# Side-chain substitutions in a minibinder against a Bacteroidota protein

The target is a carboxypeptidase-like regulatory domain-containing protein from Bacteroidota, possibly a single domain of it. Its site combines strands and loops, with exposed hydrophobic side chains bordered by charged ones.

Target sequence: MKISILLLCSFLFSGSGIYGQTRVVYGKILDEYLETVGFARIQSSDSTILTKTDLQGKFKIEIPLEETKLIISGLGYEWTTIELSKDCENLEIILLLSGTYDLMSFRKIDRLGKKRFKELTYIRSEAFKKGIFSNMEPCYKQEFVPIKPRLEKNRKERQNE

Starting binder, 77 residues: MVKSFEEIAKEASKKDKSPSQMAKDIVKYLRKNVSAISFELGLGEYIKFLIKIKKDNPDAEKYVEELSDLLFDEVYR

In silico complex, binder last:
């Protein structure tokens, strides 16, 4: 009898406790001109919408402790995937405006995009100097994504829906 | 772009159109554009403009949020 009770308890216990732990993360989103980005979507890695920014570009989310990737999207901005450190509690994010690329080759678009991506560190430092961001260094990392893979990913996602 | 976003924003600022009707008009306009990147930029500038013109109105945040959700669902679903 004692062994049977332990088996039931261990089966139930192992299924529930680990996935319930969360952390709260605050954040603010600006564009590359340091203007606030309202109604941007913060999504988990499975594309679930967690929240949206307010008119001042601020947000608050509660995420599982093991969640390290977020997708940030805004109308007219380049979609951004970030990886958070475990102790990241304040996400201060710059979104790059989607460029006007009429009559440009993908190579030229990516060259301009890489230049703008390299400027993110400078833009963050300006937001910090102006007191808009609280931290000089981000507690996340982000990688540049070329335009061609980005367009192909968007097309496939529309087809799979 | 044939129809300017300023013209669309004037209709929203008059409160003559619901967010649903405005979203239909914007989507109809944007279906005539061929560049996905120019399309996304145009939407972003439109939302920023609406936020600026509605900033002093207590109802503006609800209107712009609802419109943004409808446009997100049309563009990114």
């Amino acid at each position: 009898m004692k062994i049977s009770i332990l088996l039931l308890c261990s089966f139930l216990f192992s299924g529930s406790g680990i996935y319930g732990q969360t952390r709260v993360v605050y954040g603010k989103i600006l564009d590359e001109y340091l203007e606030t980005v309202g109604f941007a979507r913060i999504q988990s890695s499975d594309s679930t919408i967690l929240t949206k920014t307010d008119l001042q570009g601020k947000f608050k989310i509660e995420i599982p402790l093991e969640e390290t990737k977020l997708i940030i999207s805004g109308l007219g901005y380049e979609w951004t995937t970030i990886e958070l450190s475990k102790d990241c509690e304040n996400l201060e994010i710059i979104l790059l405006l989607s460029g006007t690329y009429d009559l440009m080759s993908f190579r030229k678009i990516d060259r301009l995009g890489k230049k703008r991506f390299k400027e993110l560190t400078y833009i963050r430092s300006e937001a910090f100097k102006k007191g808009i961001f609280s931290n000089m260094e981000p507690c996340y990392k982000q990688e540049f994504v070329p335009i061609k893979p980005r367009l192909e990913k968007n097309r496939k996602e529309r087809q799979n829906e | 772009m044939v129809k300017s976003f300023e013209e669309i924003a004037k209709e929203a600022s008059k409160k003559d159109k619901s967010p649903s009707q405005m979203a239909k008009d914007i989507v109809k306009y944007l279906r005539k554009n061929v560049s996905a990147i120019s399309f996304e930029l145009g939407l972003g500038e439109y939302i920023k403009f609406l936020i600026k013109i509605k900033k002093d109105n207590p109802d503006a945040e609800k209107y712009v949020e609802e419109l943004s959700d409808l446009l997100f669902d049309e563009v990114y679903r």

The starting binder meets target F39, L55 and L75 through helices 3 and 4, and forms salt bridges from helix 4 to target R41 and K52. Each step modifies the parent, the best design so far. All structures and effects on binding are computed rather than measured.

## 1. I37->L/L71->K

For predicted binding, I37->L/L71->K is severely harmful. In the parent, loop residue I37 rests against target Y101, and L71 in helix 4 grazes target L75. The variant has no reliable pose. A charge beside the target leucine may be unfavorable, but the two substitutions cannot be separated.

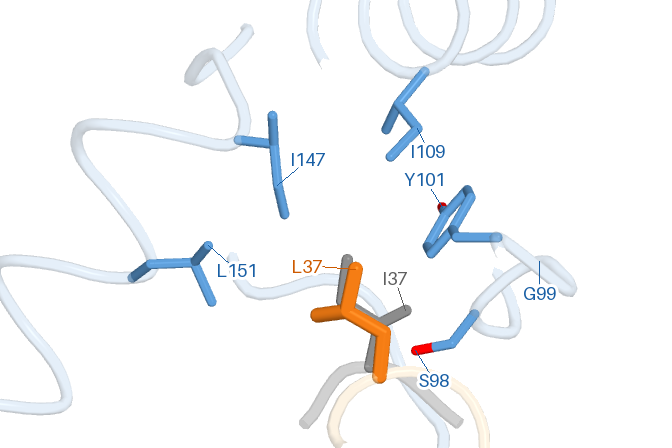
I37->L near target Y101, with the old side chain gray, the new one orange and target residues blue. Here and below, any dashes link polar atoms that lie close in one sampled model; the text follows the consensus of the predictions, so the two can differ.

## 2. L41->M/G44->I

Introducing L41->M/G44->I is expected to leave binding essentially intact. In helix 3, M41 keeps the leucine's contact with target L97 but loses target S98. I44 lies against target G76 and Y77, where glycine made little contact. Binder I51 meanwhile leaves target F39, so gains and losses may cancel. The parent is retained.

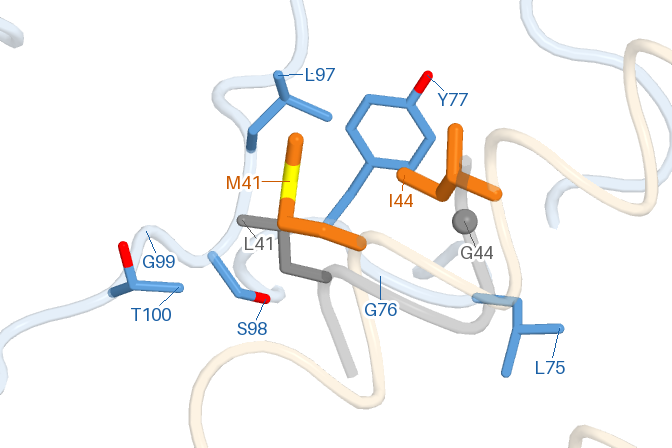
L41->M/G44->I beside target G76, Y77, L97 and S98.

## 3. I37->D/Y76->F

The binder bearing I37->D/Y76->F is predicted to engage the target more tightly than the parent does. D37 gives up packing on target Y101 and sits near the like charge of target D102. In helix 4, F76 stays on target W79 and exchanges target L75 for E157. These contacts do not explain the gain. Both substitutions are carried forward.

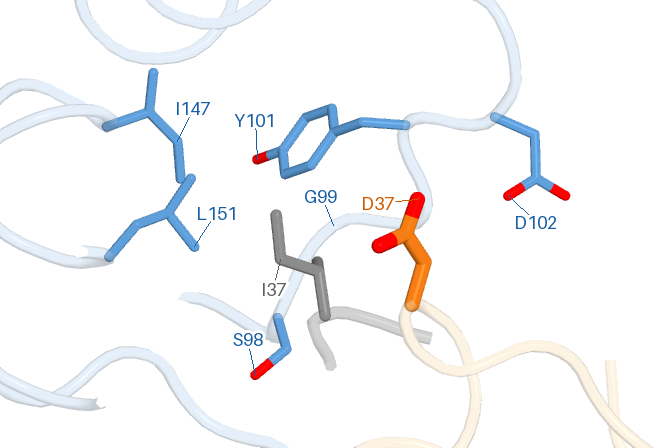
I37->D near target Y101 and D102.

## 4. D69->L/F72->D

In the D69->L/F72->D variant, modelled recognition of the target is far poorer, and no dependable pose emerges. Both positions lie in helix 4. D69 pairs with target R41 and K52, while F72 covers target R41, S73, G74 and L75. Leucine cannot form salt bridges and aspartate cannot replace an aromatic surface, so either loss could be responsible.

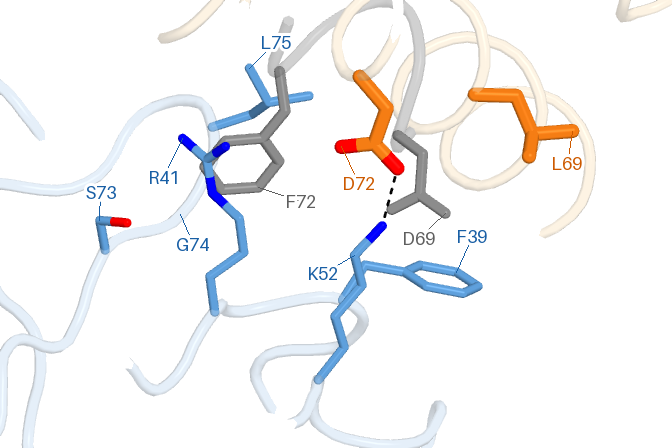
D69->L/F72->D near target R41, K52, S73, G74 and L75.

## 5. K48->M/D69->W

After K48->M/D69->W, the binder is predicted to hold the target far more loosely, with no trustworthy pose. The substitutions remove the charges that link K48 in helix 3 to target D31, and D69 to target R41 and K52. This step and step 4 both suggest that position 69 needs its acid, although neither isolates it.

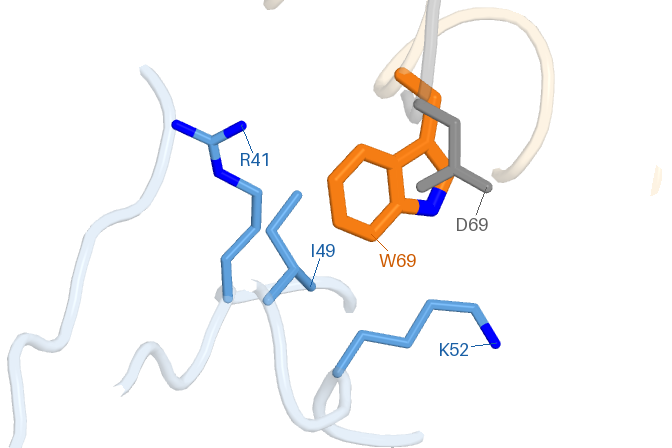
D69->W near target R41 and K52.

## 6. Y29->F/K55->E

For computed binding, Y29->F/K55->E is inconsequential. Position 29 in helix 2 makes no lasting target contact with either ring. Binder loop residue K55 only brushes target L55, and glutamate loses that touch. Both positions appear peripheral, and the parent stands.

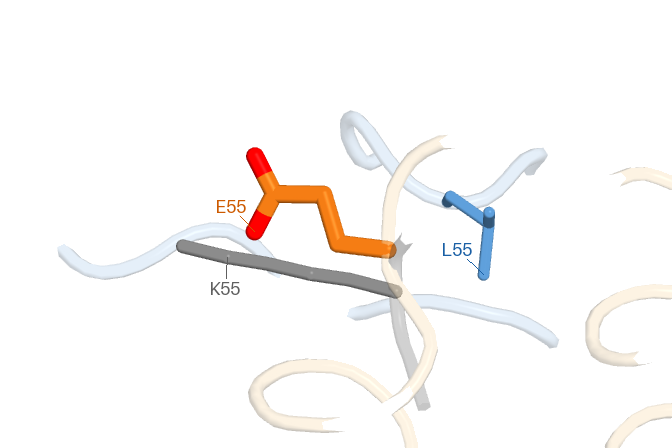
Binder K55->E near target L55.

## 7. E65->V

Introducing E65->V is expected to lower binding sharply. In helix 4, E65 lies against target F39 and K52 and forms a salt bridge with the lysine. The variant has no credible pose. This single substitution shows that the position matters, probably because valine lacks both the reach and the charge of glutamate. Valine also favors helices less.

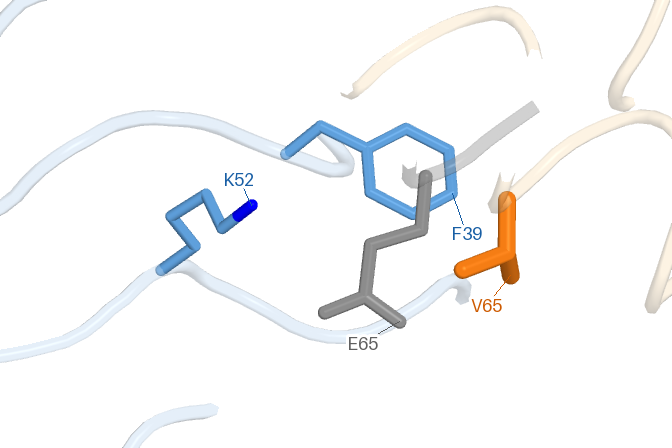
E65->V beside target F39 and K52.

## 8. I51->H

The binder bearing I51->H engages the target less tightly than the parent in the prediction. I51 in helix 3 contacts target G38, F39 and L55, whereas histidine keeps only F39. Binder E61 also leaves target L55, and the salt bridge from binder K48 to target D31 disappears. A polar ring seems to suit this hydrophobic patch less well than isoleucine.

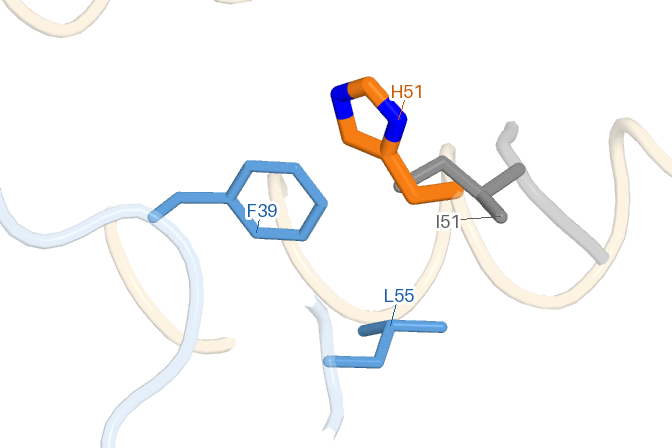
I51->H near target F39 and L55, with the old binder laid onto the new pose.

## 9. L41->F/L43->E

In the L41->F/L43->E variant, predicted recognition is much poorer, and the pose is uncertain. In the parent, L41 only skims target G76, S98 and T100, while its helix 3 neighbor L43 rests on target L75. A carboxylate against that leucine is a plausible cost, but the bulk of F41 may also contribute.

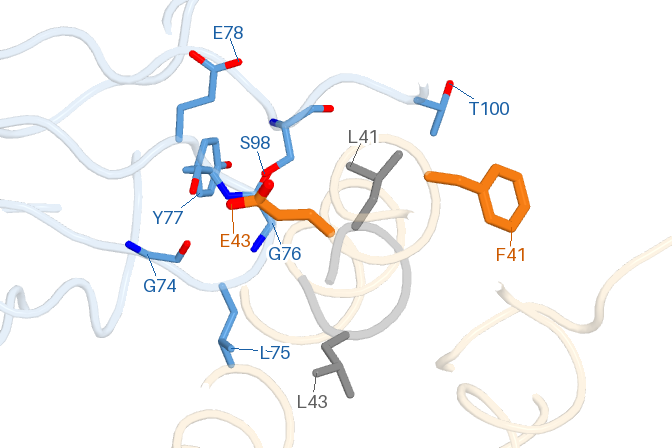
L41->F/L43->E near target L75, G76, S98 and T100, with the variant laid onto the earlier pose.

## 10. L41->H

After L41->H, the modelled binder holds the target more tightly than the parent does. Where leucine made only glancing contact, histidine hydrogen-bonds to the backbone of target S98 and packs against target G99 and T100. The pose shifts: binder R31 reaches target R158 and E161, while binder K48 loses target D31. A ring that can hydrogen-bond apparently suits the exposed backbone of this loop. H41 is carried forward.

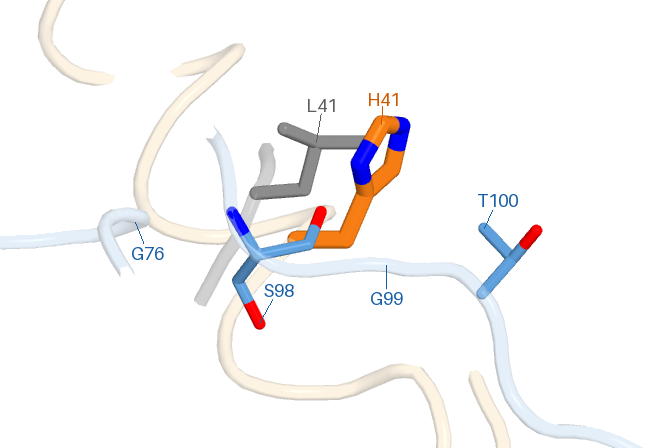
L41->H beside target S98, G99 and T100.

## 11. S38->D/I51->A

For predicted binding, S38->D/I51->A is very harmful. Loop residue S38 packs on target T100 and hydrogen-bonds to target D102, whereas aspartate has only a hydrogen bond to T100. A51 loses target F39 and scarcely reaches target L55. Binder R31 also loses its contacts with target R158 and E161. The lost packing at position 51 echoes step 8, but this pair alone cannot assign the cause.

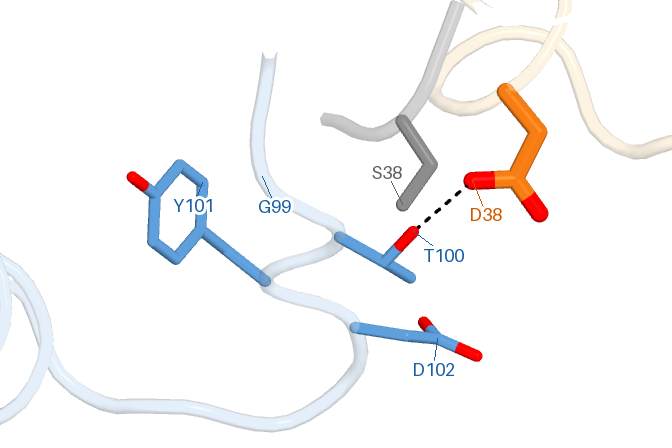
S38->D near target T100 and D102.

## 12. E40->N/L43->A

Introducing E40->N/L43->A is expected to raise binding. In helix 3, E40 forms a salt bridge with target R150 and a hydrogen bond with target N154. N40 instead hydrogen-bonds to target S98 and the backbone of target G76 and Y77. A43 still contacts target L75, which binder V75 now joins, and binder R77 pairs with target E161. The amide and the smaller neighbor may let the helix sit closer, though their contributions are unresolved. Both are carried forward.

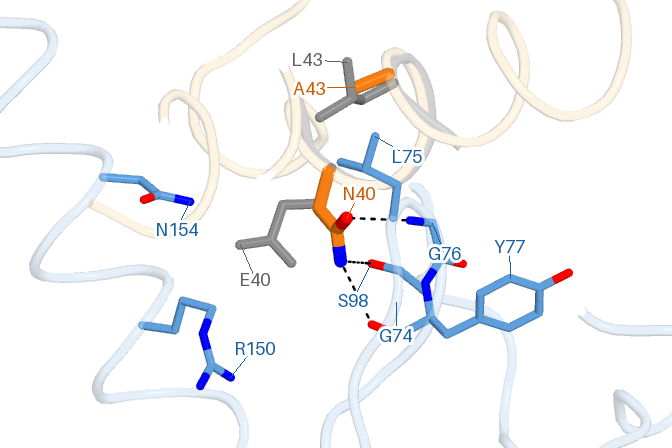
E40->N/L43->A near target L75, G76, Y77, S98 and R150.

## 13. S38->D/S68->T

The binder bearing S38->D/S68->T is computed to engage the target about as tightly as the parent does. D38 keeps its contacts with target T100 and the backbone of target Y101, but loses the hydrogen bond to target D102. In helix 4, T68 stays on target F39 and, with its extra methyl group, also reaches target L75. Neither substitution is kept.

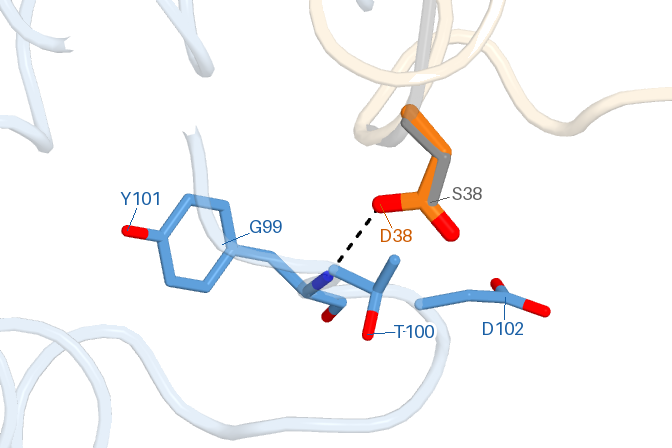
S38->D beside target T100, Y101 and D102.

## 14. A36->P

In the A36->P variant, predicted recognition is intact. Loop residue A36 lies against target N154, R155 and R158. Proline loses R155 but adds a backbone hydrogen bond to N154, while binder R77 loses its salt bridge with target E161. The loop appears to accept a more rigid residue without net benefit, and the parent is unchanged.

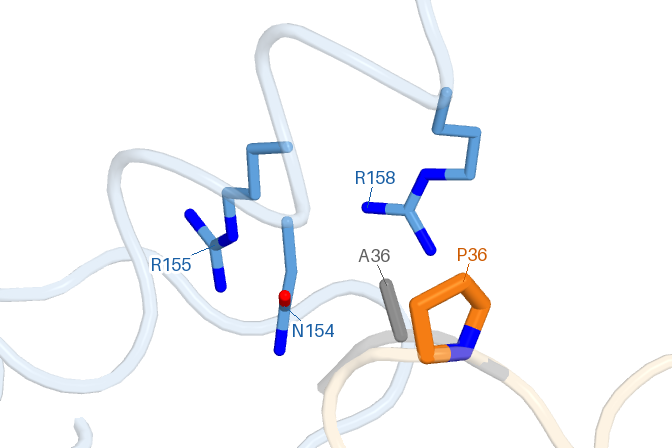
A36->P beside target N154, R155 and R158.

## 15. N40->Y/L71->M

After N40->Y/L71->M, the binder is expected to hold the target much more loosely. Y40 spreads over target L75, G76, Y77, S98 and R150 and bonds to the backbone of target G74 and Y77, but loses the hydrogen bonds to target G76 and S98. M71 contacts target L75, as leucine did. Binder F76 leaves target L75, and binder S38 loses its bond to target Y101. The large ring may displace neighboring contacts, although M71 cannot be excluded.

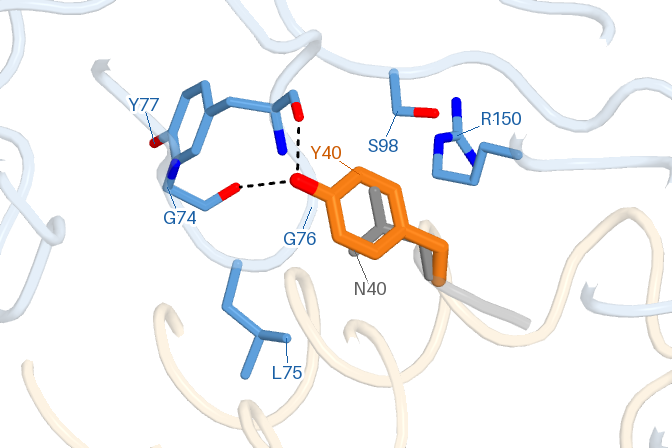
N40->Y near target G74, G76, Y77, S98 and R150.

## 16. S38->D

For modelled binding, S38->D alone makes little difference, and the parent is retained. Aspartate again preserves contact with target T100 and Y101 while losing the hydrogen bond to target D102. This tolerance points to I51->A as the likelier cause of the loss in step 11, although that step had a different parent.

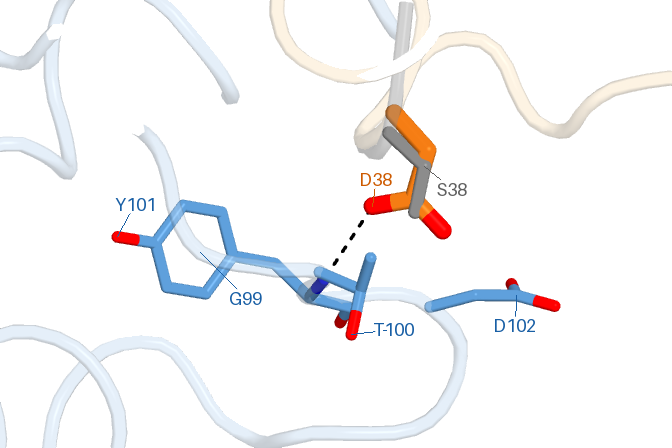
S38->D near target G99, T100, Y101 and D102.

## 17. Final design and preferences of the target

The best design comes from step 12 and carries I37->D/E40->N/L41->H/L43->A/Y76->F. It is predicted to bind far better than the starting binder, with a confidently modelled interface.

Final sequence: MVKSFEEIAKEASKKDKSPSQMAKDIVKYLRKNVSADSFNHGAGEYIKFLIKIKKDNPDAEKYVEELSDLLFDEVFR

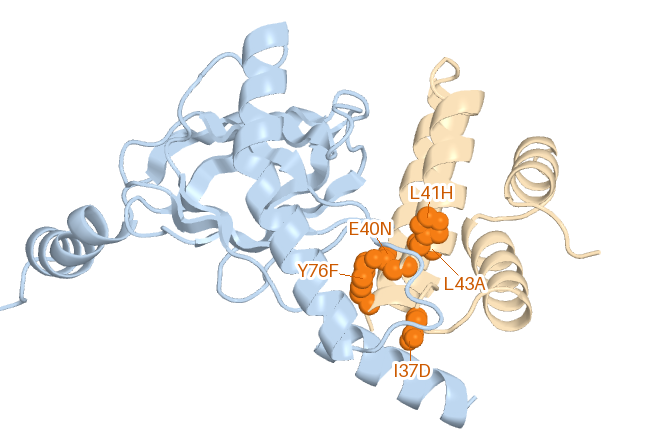
The final complex, with the target pale blue, the binder pale orange and side chains that differ from the start as orange spheres.

The predictions favor acids on helix 4 facing target K52 and R41. The evidence is direct for binder E65 and comes from paired substitutions for binder D69. They also favor a substantial hydrophobic side chain at binder position 51, against target F39 and L55, and nonpolar cover of target L75 and W79 by binder A43, L71, F72, V75 and F76.

Along the target loops at G76–Y77 and S98–T100, the predictions favor side chains that hydrogen-bond to exposed backbone: binder H41, supported on its own, and N40, supported together with A43. Binder positions 29, 36, 38, 55 and 68 tolerate the substitutions tried without evident gain.

The changes to avoid, by these predictions, are removing the acid at binder position 65 or 69, making position 51 polar or small and, less certainly, placing charges near target L75 or a bulky ring at binder position 40.